A tyrosine sits on a strand of a zinc protease from Bacillaceae, two places along from a phenylalanine. That strand, its neighbors, and nearby helices and loops form the site for a 114-residue nanobody.

Target sequence: MSRKQERNQEKPVFHSNRVSRKKETEQAHLCLGYEGLPVGHKDMYSLILLNNILGGSMSSRLFQDVREQRGLAYSVFSYHSSFQDTGMVTIYGGTGAKQLDVLFETIQETLATLKRDGITEKELKNSKEQMKGSLMLSLESTNSRMSRNGKNELLLGRHRSLDEIVEQIDKVSEAGVNEMANSIFSDQFSVSLISPDGVLPKNLA

Starting nanobody: QVQLVESGGGLVQVGGSLRLSCVVSGSSFNLNVMGWYRQAPGKRREMVADIPVDIFTLYAGSVKGRFTISRDNAKKTSYLQMNNVKPEDTGVYYCRLYQNDYYWGQGTQVTVSS

The two are predicted to dock like this:
Amino acid sequence: MSRKQERNQEKPVFHSNRVSRKKETEQAHLCLGYEGLPVGHKDMYSLILLNNILGGSMSSRLFQDVREQRGLAYSVFSYHSSFQDTGMVTIYGGTGAKQLDVLFETIQETLATLKRDGITEKELKNSKEQMKGSLMLSLESTNSRMSRNGKNELLLGRHRSLDEIVEQIDKVSEAGVNEMANSIFSDQFSVSLISPDGVLPKNLA
Amino acid sequence: QVQLVESGGGLVQVGGSLRLSCVVSGSSFNLNVMGWYRQAPGKRREMVADIPVDIFTLYAGSVKGRFTISRDNAKKTSYLQMNNVKPEDTGVYYCRLYQNDYYWGQGTQVTVSS
Repeated sequence: MSRKQERNQEKPVFHSNRVSRKKETEQAHLCLGYEGLPVGHKDMYSLILLNNILGGSMSSRLFQDVREQRGLAYSVFSYHSSFQDTGMVTIYGGTGAKQLDVLFETIQETLATLKRDGITEKELKNSKEQMKGSLMLSLESTNSRMSRNGKNELLLGRHRSLDEIVEQIDKVSEAGVNEMANSIFSDQFSVSLISPDGVLPKNLA
Repeated sequence: QVQLVESGGGLVQVGGSLRLSCVVSGSSFNLNVMGWYRQAPGKRREMVADIPVDIFTLYAGSVKGRFTISRDNAKKTSYLQMNNVKPEDTGVYYCRLYQNDYYWGQGTQVTVSS
């Protein structure tokens, strides 16, 4: 039996699953899940740079649109996780319960704008520089060398030289990131919510 | 400087249990995304479990129902409880933290014997 069949039987999350739990708290915690890429996929660096631009840093679109411009979230970010035969891109936002609908709408607007207009040349350049800068800092300590090795193994499934990683980052094109954004951020996504009333956002697409 | 230290690996018999721990230092945020990954011999590293926030957990299908990820934010520690282990669970287990970048521990070996 292939891993794809086993994982397909155990992955209901990507078929527009909508789950919520009521919890006595002042905050709403929203997670959106999009199907991502498996370990070792040829386009993984495009996904990593896309994630950095979308929600992986303080300069990212989610951070700017949700937290800095609107003050909608205590925390907002995105990240990817890879399995042997698939993966997931997760968008998390934590907000006041009354602001949940506006948070969700703002995230969807950010994704729609990204898909419609694409990334900018400046965003791509800055994202590449941030990734390469992080690699250089990781070479300055013993534990940072372990962090770089772990990042390399996750992305490629084996150890690679720093030069090979830098080359792969530099090869990523605007078009490659834009194609990745349109592939990942489809209308097929999961929603997980924990909030005081457990009521899902309005206008789920 | 962020550092992750795994512990708790070792030899365990098929059907047995093992608990892995990962202590994080140098992090300033309680909302860090913690995770556990593993690399079996001859395979690429894959996600086993993620805990984006305290109460959301995600699992690879191969470990769902057998493994449990948890975290203790006060101790800056993530745990992976491995129950009913199988030979295919053998590998090096890595703690992963996401906080604006990805950080990894050194790995701890888990060997499942019959």

Every structure and binding effect here is computed and would take experiments to confirm. Numbering runs sequentially along each chain, not by an antibody scheme. Substituted residues are the nanobody's, and the residues they touch, including that tyrosine, Y79, are the target's. Each round starts from the best design so far and is compared with it.

What does I55G+L58N do in CDR2, where I55 rests against target I194 and L58 against M88?

Result: The design ranks far lower, and no reliable pose emerges. Two hydrophobic contacts are stripped back and glycine may loosen the loop, but this round cannot separate the effects.

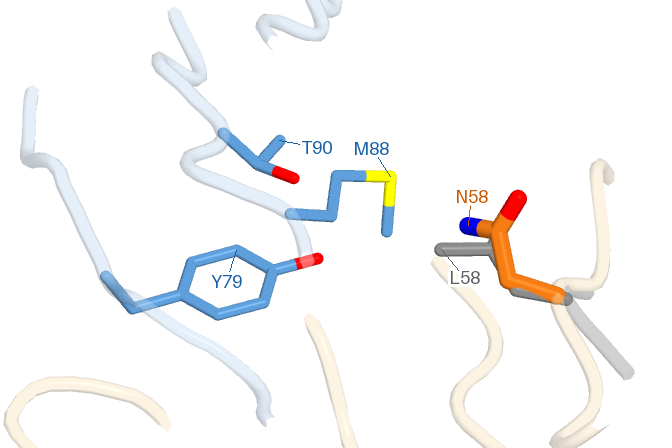
Nanobody L58N near target Y79, M88 and T90, with the old side chain gray, the new one orange and target residues blue. Throughout, dashed lines are the polar contacts of just the one model drawn; the description keeps to bonds found in a majority of the models.

What happens with L58N alone, replacing the leucine against M88?

Result: The ranking is about the same, and L58 stays. Asparagine only grazes Y79 and M88, while nanobody D50 gains a hydrogen bond to Y79. The previous drop therefore probably involved I55G, alone or in combination.

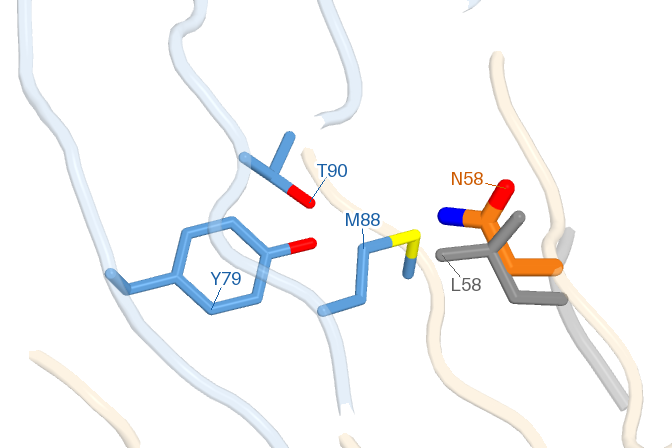
L58N with target Y79, M88 and T90.

In CDR3, Y98 hydrogen-bonds to the backbone of target S78 and lies against Y79. How does Y98H compare?

Result: Predicted affinity holds steady, and the substitution is not kept. Histidine loses the hydrogen bond but still meets Y79, suggesting that a smaller ring can serve here.

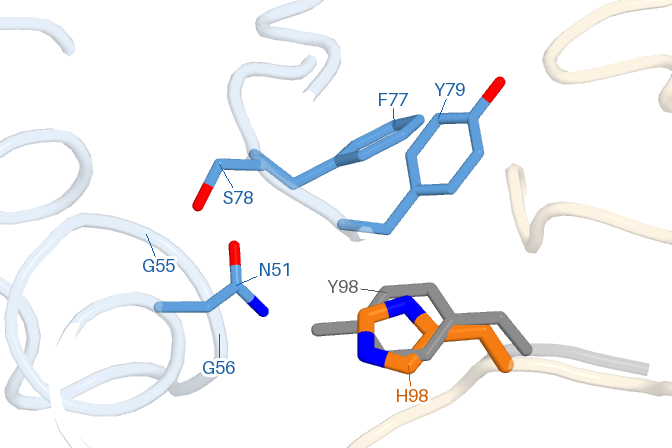
Y98H with target F77, S78 and Y79.

Y102, also in CDR3, leans on target H80 and hydrogen-bonds to its side chain and backbone. What follows from Y102F?

Result: The modelled interaction gets weaker. The pose shifts, and phenylalanine just brushes H80 and G150. The missing hydroxyl probably held the ring in place through its hydrogen bonds.

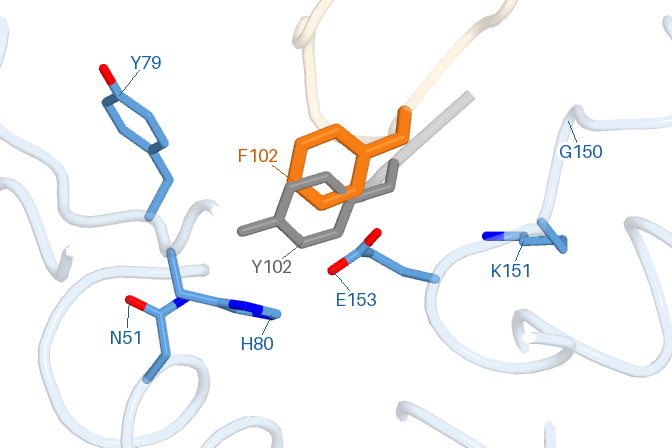
Y102F with target Y79, H80 and G150.

How does L31I+V33A fare in CDR1, where L31 skims target S75 and F77, and V33 sits against F77 and Y79?

Result: The design ranks about level and is set aside. I31 is as peripheral as the leucine, and A33 retains only Y79. In a shifted pose, nanobody Y98 reaches F77, Y102 reaches Y79, and D50 hydrogen-bonds to Y79, which may compensate.

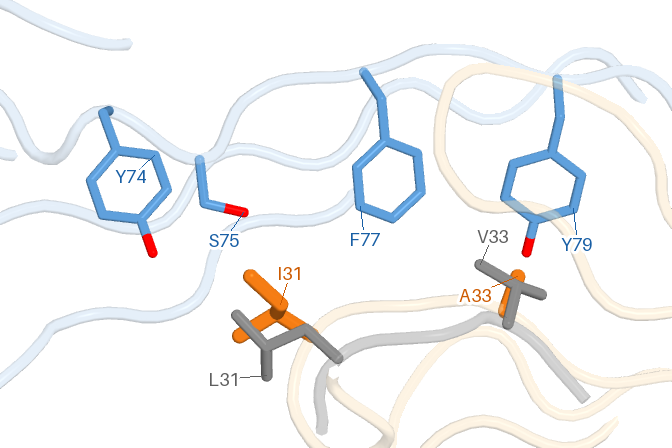
L31I+V33A with target S75, F77 and Y79.

What about V33W, which puts a double ring where valine meets F77 and Y79?

Result: This is computed to be strongly unfavorable, with no dependable pose. Tryptophan is probably too bulky for the space beside the two target rings.

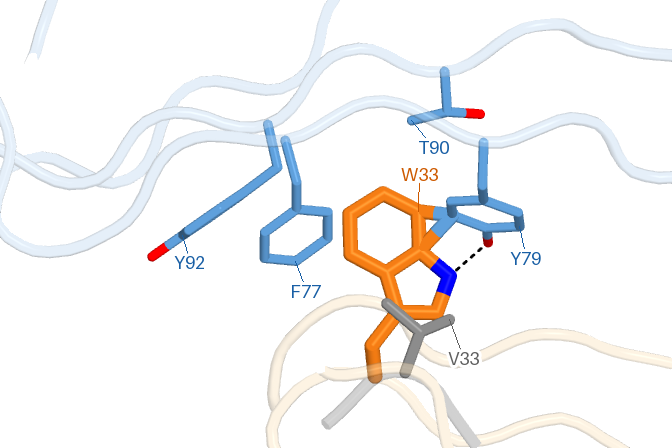
V33W with target F77, Y79, T90 and Y92.

N32 in CDR1 makes no consistent contact with the target. What is the effect of N32K?

Result: Predicted affinity rises, and this becomes the best design so far. The pose shifts, and both K32 and nanobody Y98 now lie against F77. A larger side chain may favor this arrangement, though the lysine's own contact need not be the cause.

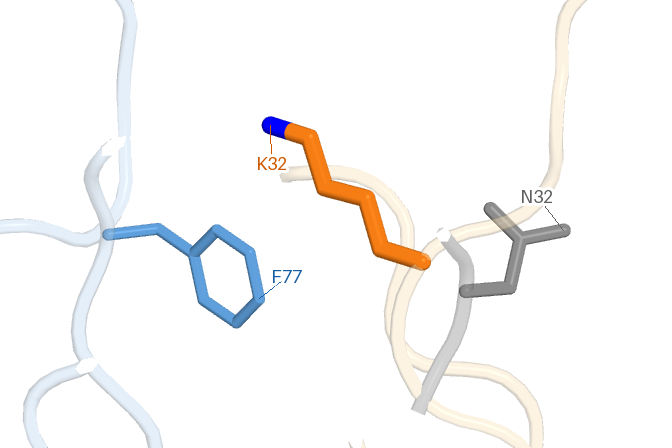
N32K with target F77.

Y59 in CDR2 also lacks a steady target contact. What does Y59R do?

Result: The ranking hardly moves, so Y59 stays. Although the pose shifts, arginine finds no lasting partner either, as might be expected away from the interface.

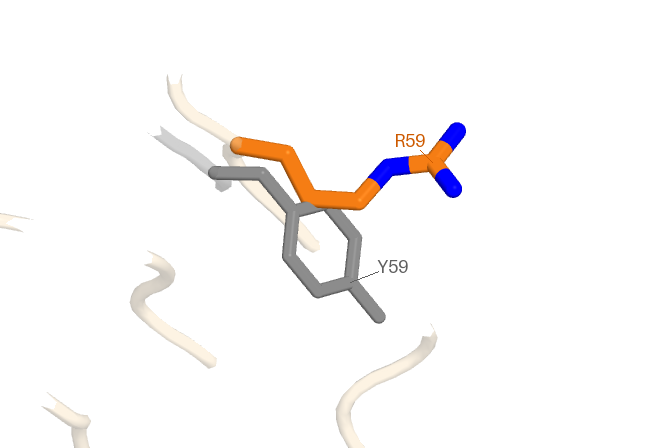
Y59R, with no target residue close enough to draw.

D50 in CDR2 hydrogen-bonds to target S81. Y98 now bonds to the backbones of G56 and S78 and touches F77 and Y79. How does D50M+Y98I rank?

Result: It ranks much lower, and the complex cannot be modelled with confidence. Neither new side chain can replace those hydrogen bonds, and either could be responsible.

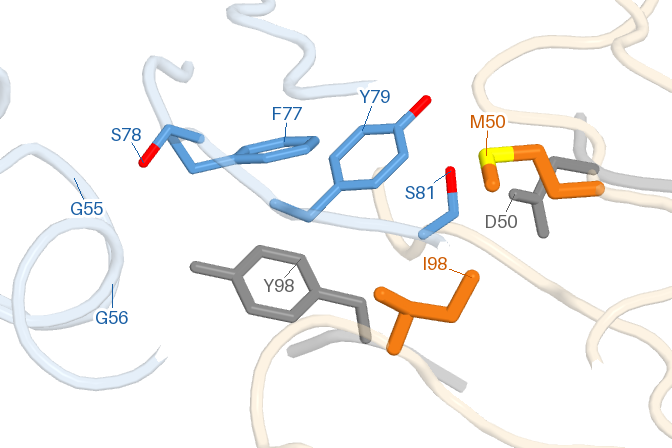
D50M+Y98I with target G56, F77, S78, Y79 and S81.

What does D50Y do to the position that bonds with S81?

Result: Predicted affinity falls sharply, again without a trustworthy pose. Both replacements tried here are larger and uncharged, which suggests that this spot suits a compact hydrogen-bond acceptor.

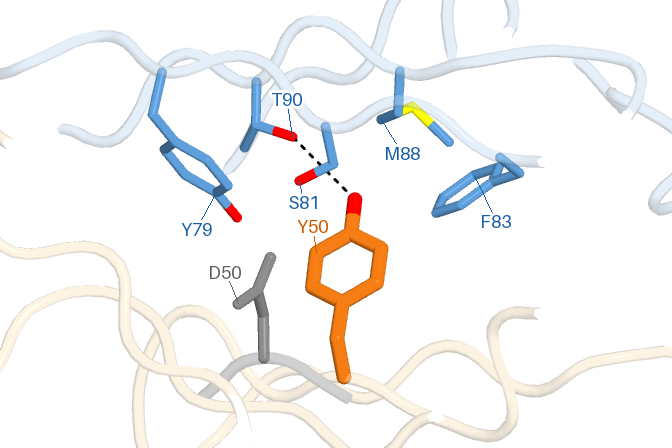
D50Y with target Y79, S81, F83 and M88.

V53 in CDR2 touches target Y92, while N100 in CDR3 only grazes G56. What comes of V53L+N100G?

Result: The pair is computed to be favorable, and both join N32K in the best design so far. L53 spans F77 and Y92, while G100 still barely meets G56. Nanobody F56 adds contacts with L30 and Y92, and R96 bonds to S81, though Y98 loses its bond to G56. Leucine's longer reach is a plausible cause, but glycine may contribute by freeing CDR3.

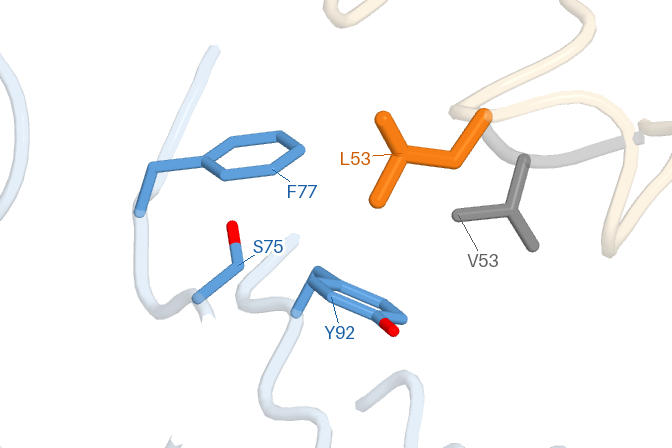
V53L with target S75, F77 and Y92.

Nanobody F56 in CDR2 now covers target H29, L30, C31, Y92, S192, L193 and I194. Y102 bonds to N51 and H80 and lies against Y79 and H80. What is the effect of F56L+Y102N?

Result: The modelled interaction gets much weaker. L56 gives up L30, Y92 and L193, N102 merely skims K151, N152 and E153, and nanobody L53 loses F77. Both lost rings probably matter, in unknown proportions.

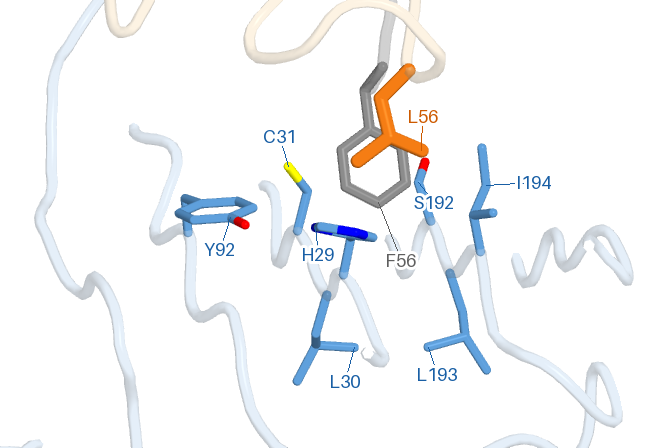
F56L with target H29, L30, C31, Y92, S192, L193 and I194.

How does V33A fare by itself in the current design, where valine still meets F77 and Y79?

Result: The design ranks far lower. Alanine keeps only Y79, and the pose shifts. Nanobody D50 gains a bond to Y79 and Q106 meets R145, but framework residues Y37, R44 and E46 lose contacts with S82, G40 and F83, respectively. Since L31I+V33A was neutral earlier, the cost of a smaller side chain seems to depend on the surrounding sequence.

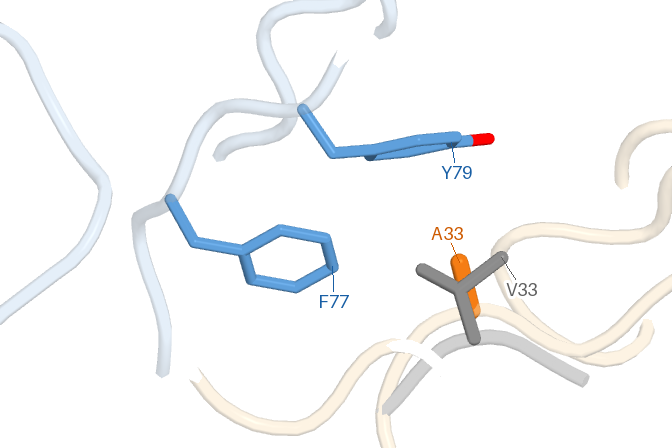
V33A with target F77 and Y79.

K32 lies against target F77. What happens with K32Y?

Result: Predicted affinity is essentially unchanged, and lysine stays. Tyrosine makes no steady contact, so touching F77 from here appears dispensable. The shifted pose adds contacts from nanobody D50, P52 and L53 to Y79, T90 and C31, perhaps offsetting losses at framework Y37 and R44.

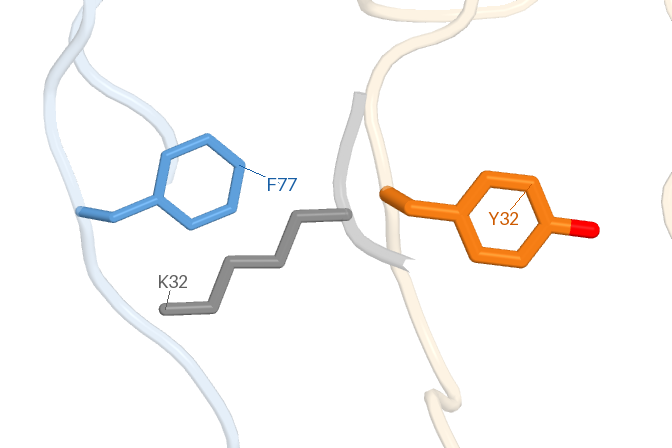
K32Y with target F77.

What does F56T do where phenylalanine spreads across the strands bearing H29, Y92 and I194?

Result: It is computed to be unfavorable. Threonine touches only S192, and its hydrogen bond there apparently cannot make up for the ring's broad packing.

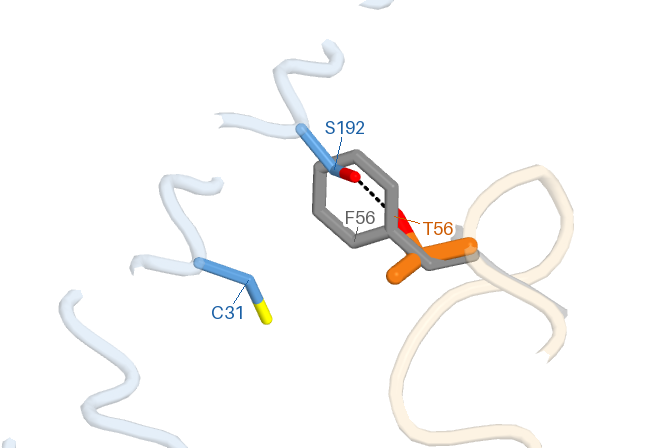
F56T with target C31 and S192, the old nanobody laid onto the new pose.

With K32 against F77, and D101 in CDR3 hydrogen-bonded to S134 on a target helix, how does K32R+D101L compare?

Result: It ranks about the same, and neither substitution is kept. Arginine retains F77, while leucine trades the hydrogen bond for packing against M131 and S134, perhaps an even exchange. The pose shifts, and nanobody R44 gains a backbone hydrogen bond with Q84.

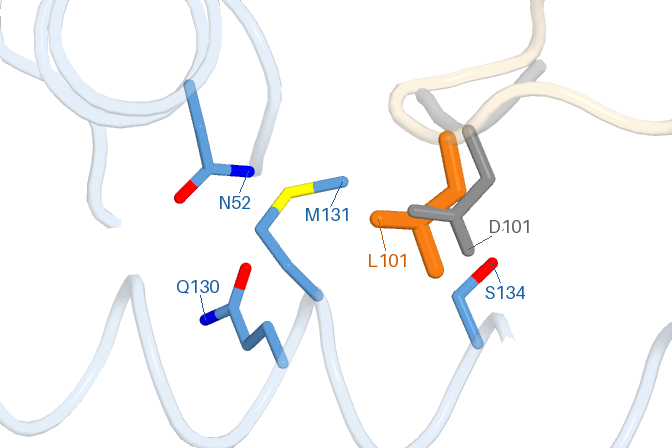
D101L with target Q130, M131 and S134.

P52 in CDR2 now makes only glancing contact with target Y79. What follows from P52I?

Result: The modelled interaction gets stronger, and the substitution is kept. Isoleucine nestles against F77, Y79 and Y92. As the pose shifts, nanobody D50 gains a bond to Y79 and L53 lets go of F77. The branched hydrophobic side chain probably fills the space among the three rings better than proline.

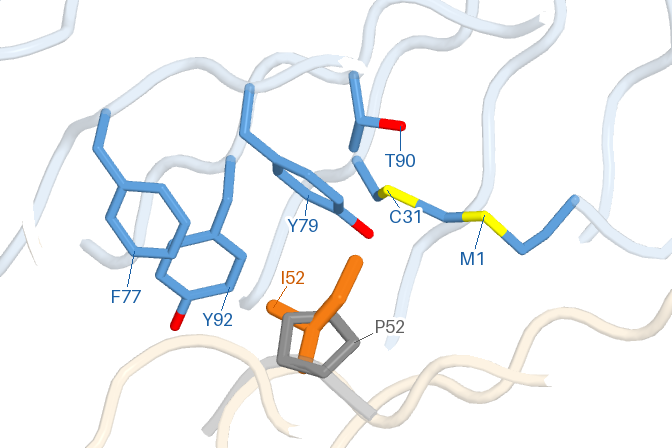
P52I with target F77, Y79, T90 and Y92.

The best design overall carries N32K+P52I+V53L+N100G. It ranks far higher than the start, and its interface is predicted with confidence.

Final nanobody: QVQLVESGGGLVQVGGSLRLSCVVSGSSFNLKVMGWYRQAPGKRREMVADIILDIFTLYAGSVKGRFTISRDNAKKTSYLQMNNVKPEDTGVYYCRLYQGDYYWGQGTQVTVSS

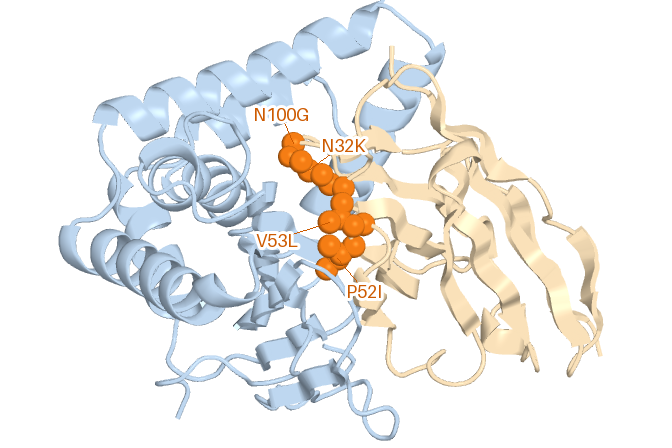
The whole final complex, with the target pale blue, the nanobody pale orange and side chains that differ from the start as orange spheres.

Against this target, the predictions favor medium-sized hydrophobic side chains on the aromatic cluster of F77, Y79 and Y92: nanobody V33, I52 and L53, the last tested only alongside G100. They favor a broad ring at nanobody 56 to cover the strands around target C31 and I194, and probably a hydrophobic neighbor at 55.

Along the target's S78 to S82 stretch, they favor hydrogen bonds: nanobody D50 to Y79 and S81, Y102 to H80, and the untested framework M47 pairing backbone to backbone with S82. Position 98 accepts tyrosine or histidine against Y79. Lysine does better than asparagine at 32, where tyrosine, and arginine paired with L101, do about as well. Positions 58 and 59 look tolerant.

The changes the predictions disfavor are bulk at nanobody 33 or 50, alanine at 33 in the improved design, and loss of either the ring at 56 or the hydroxyl at 102.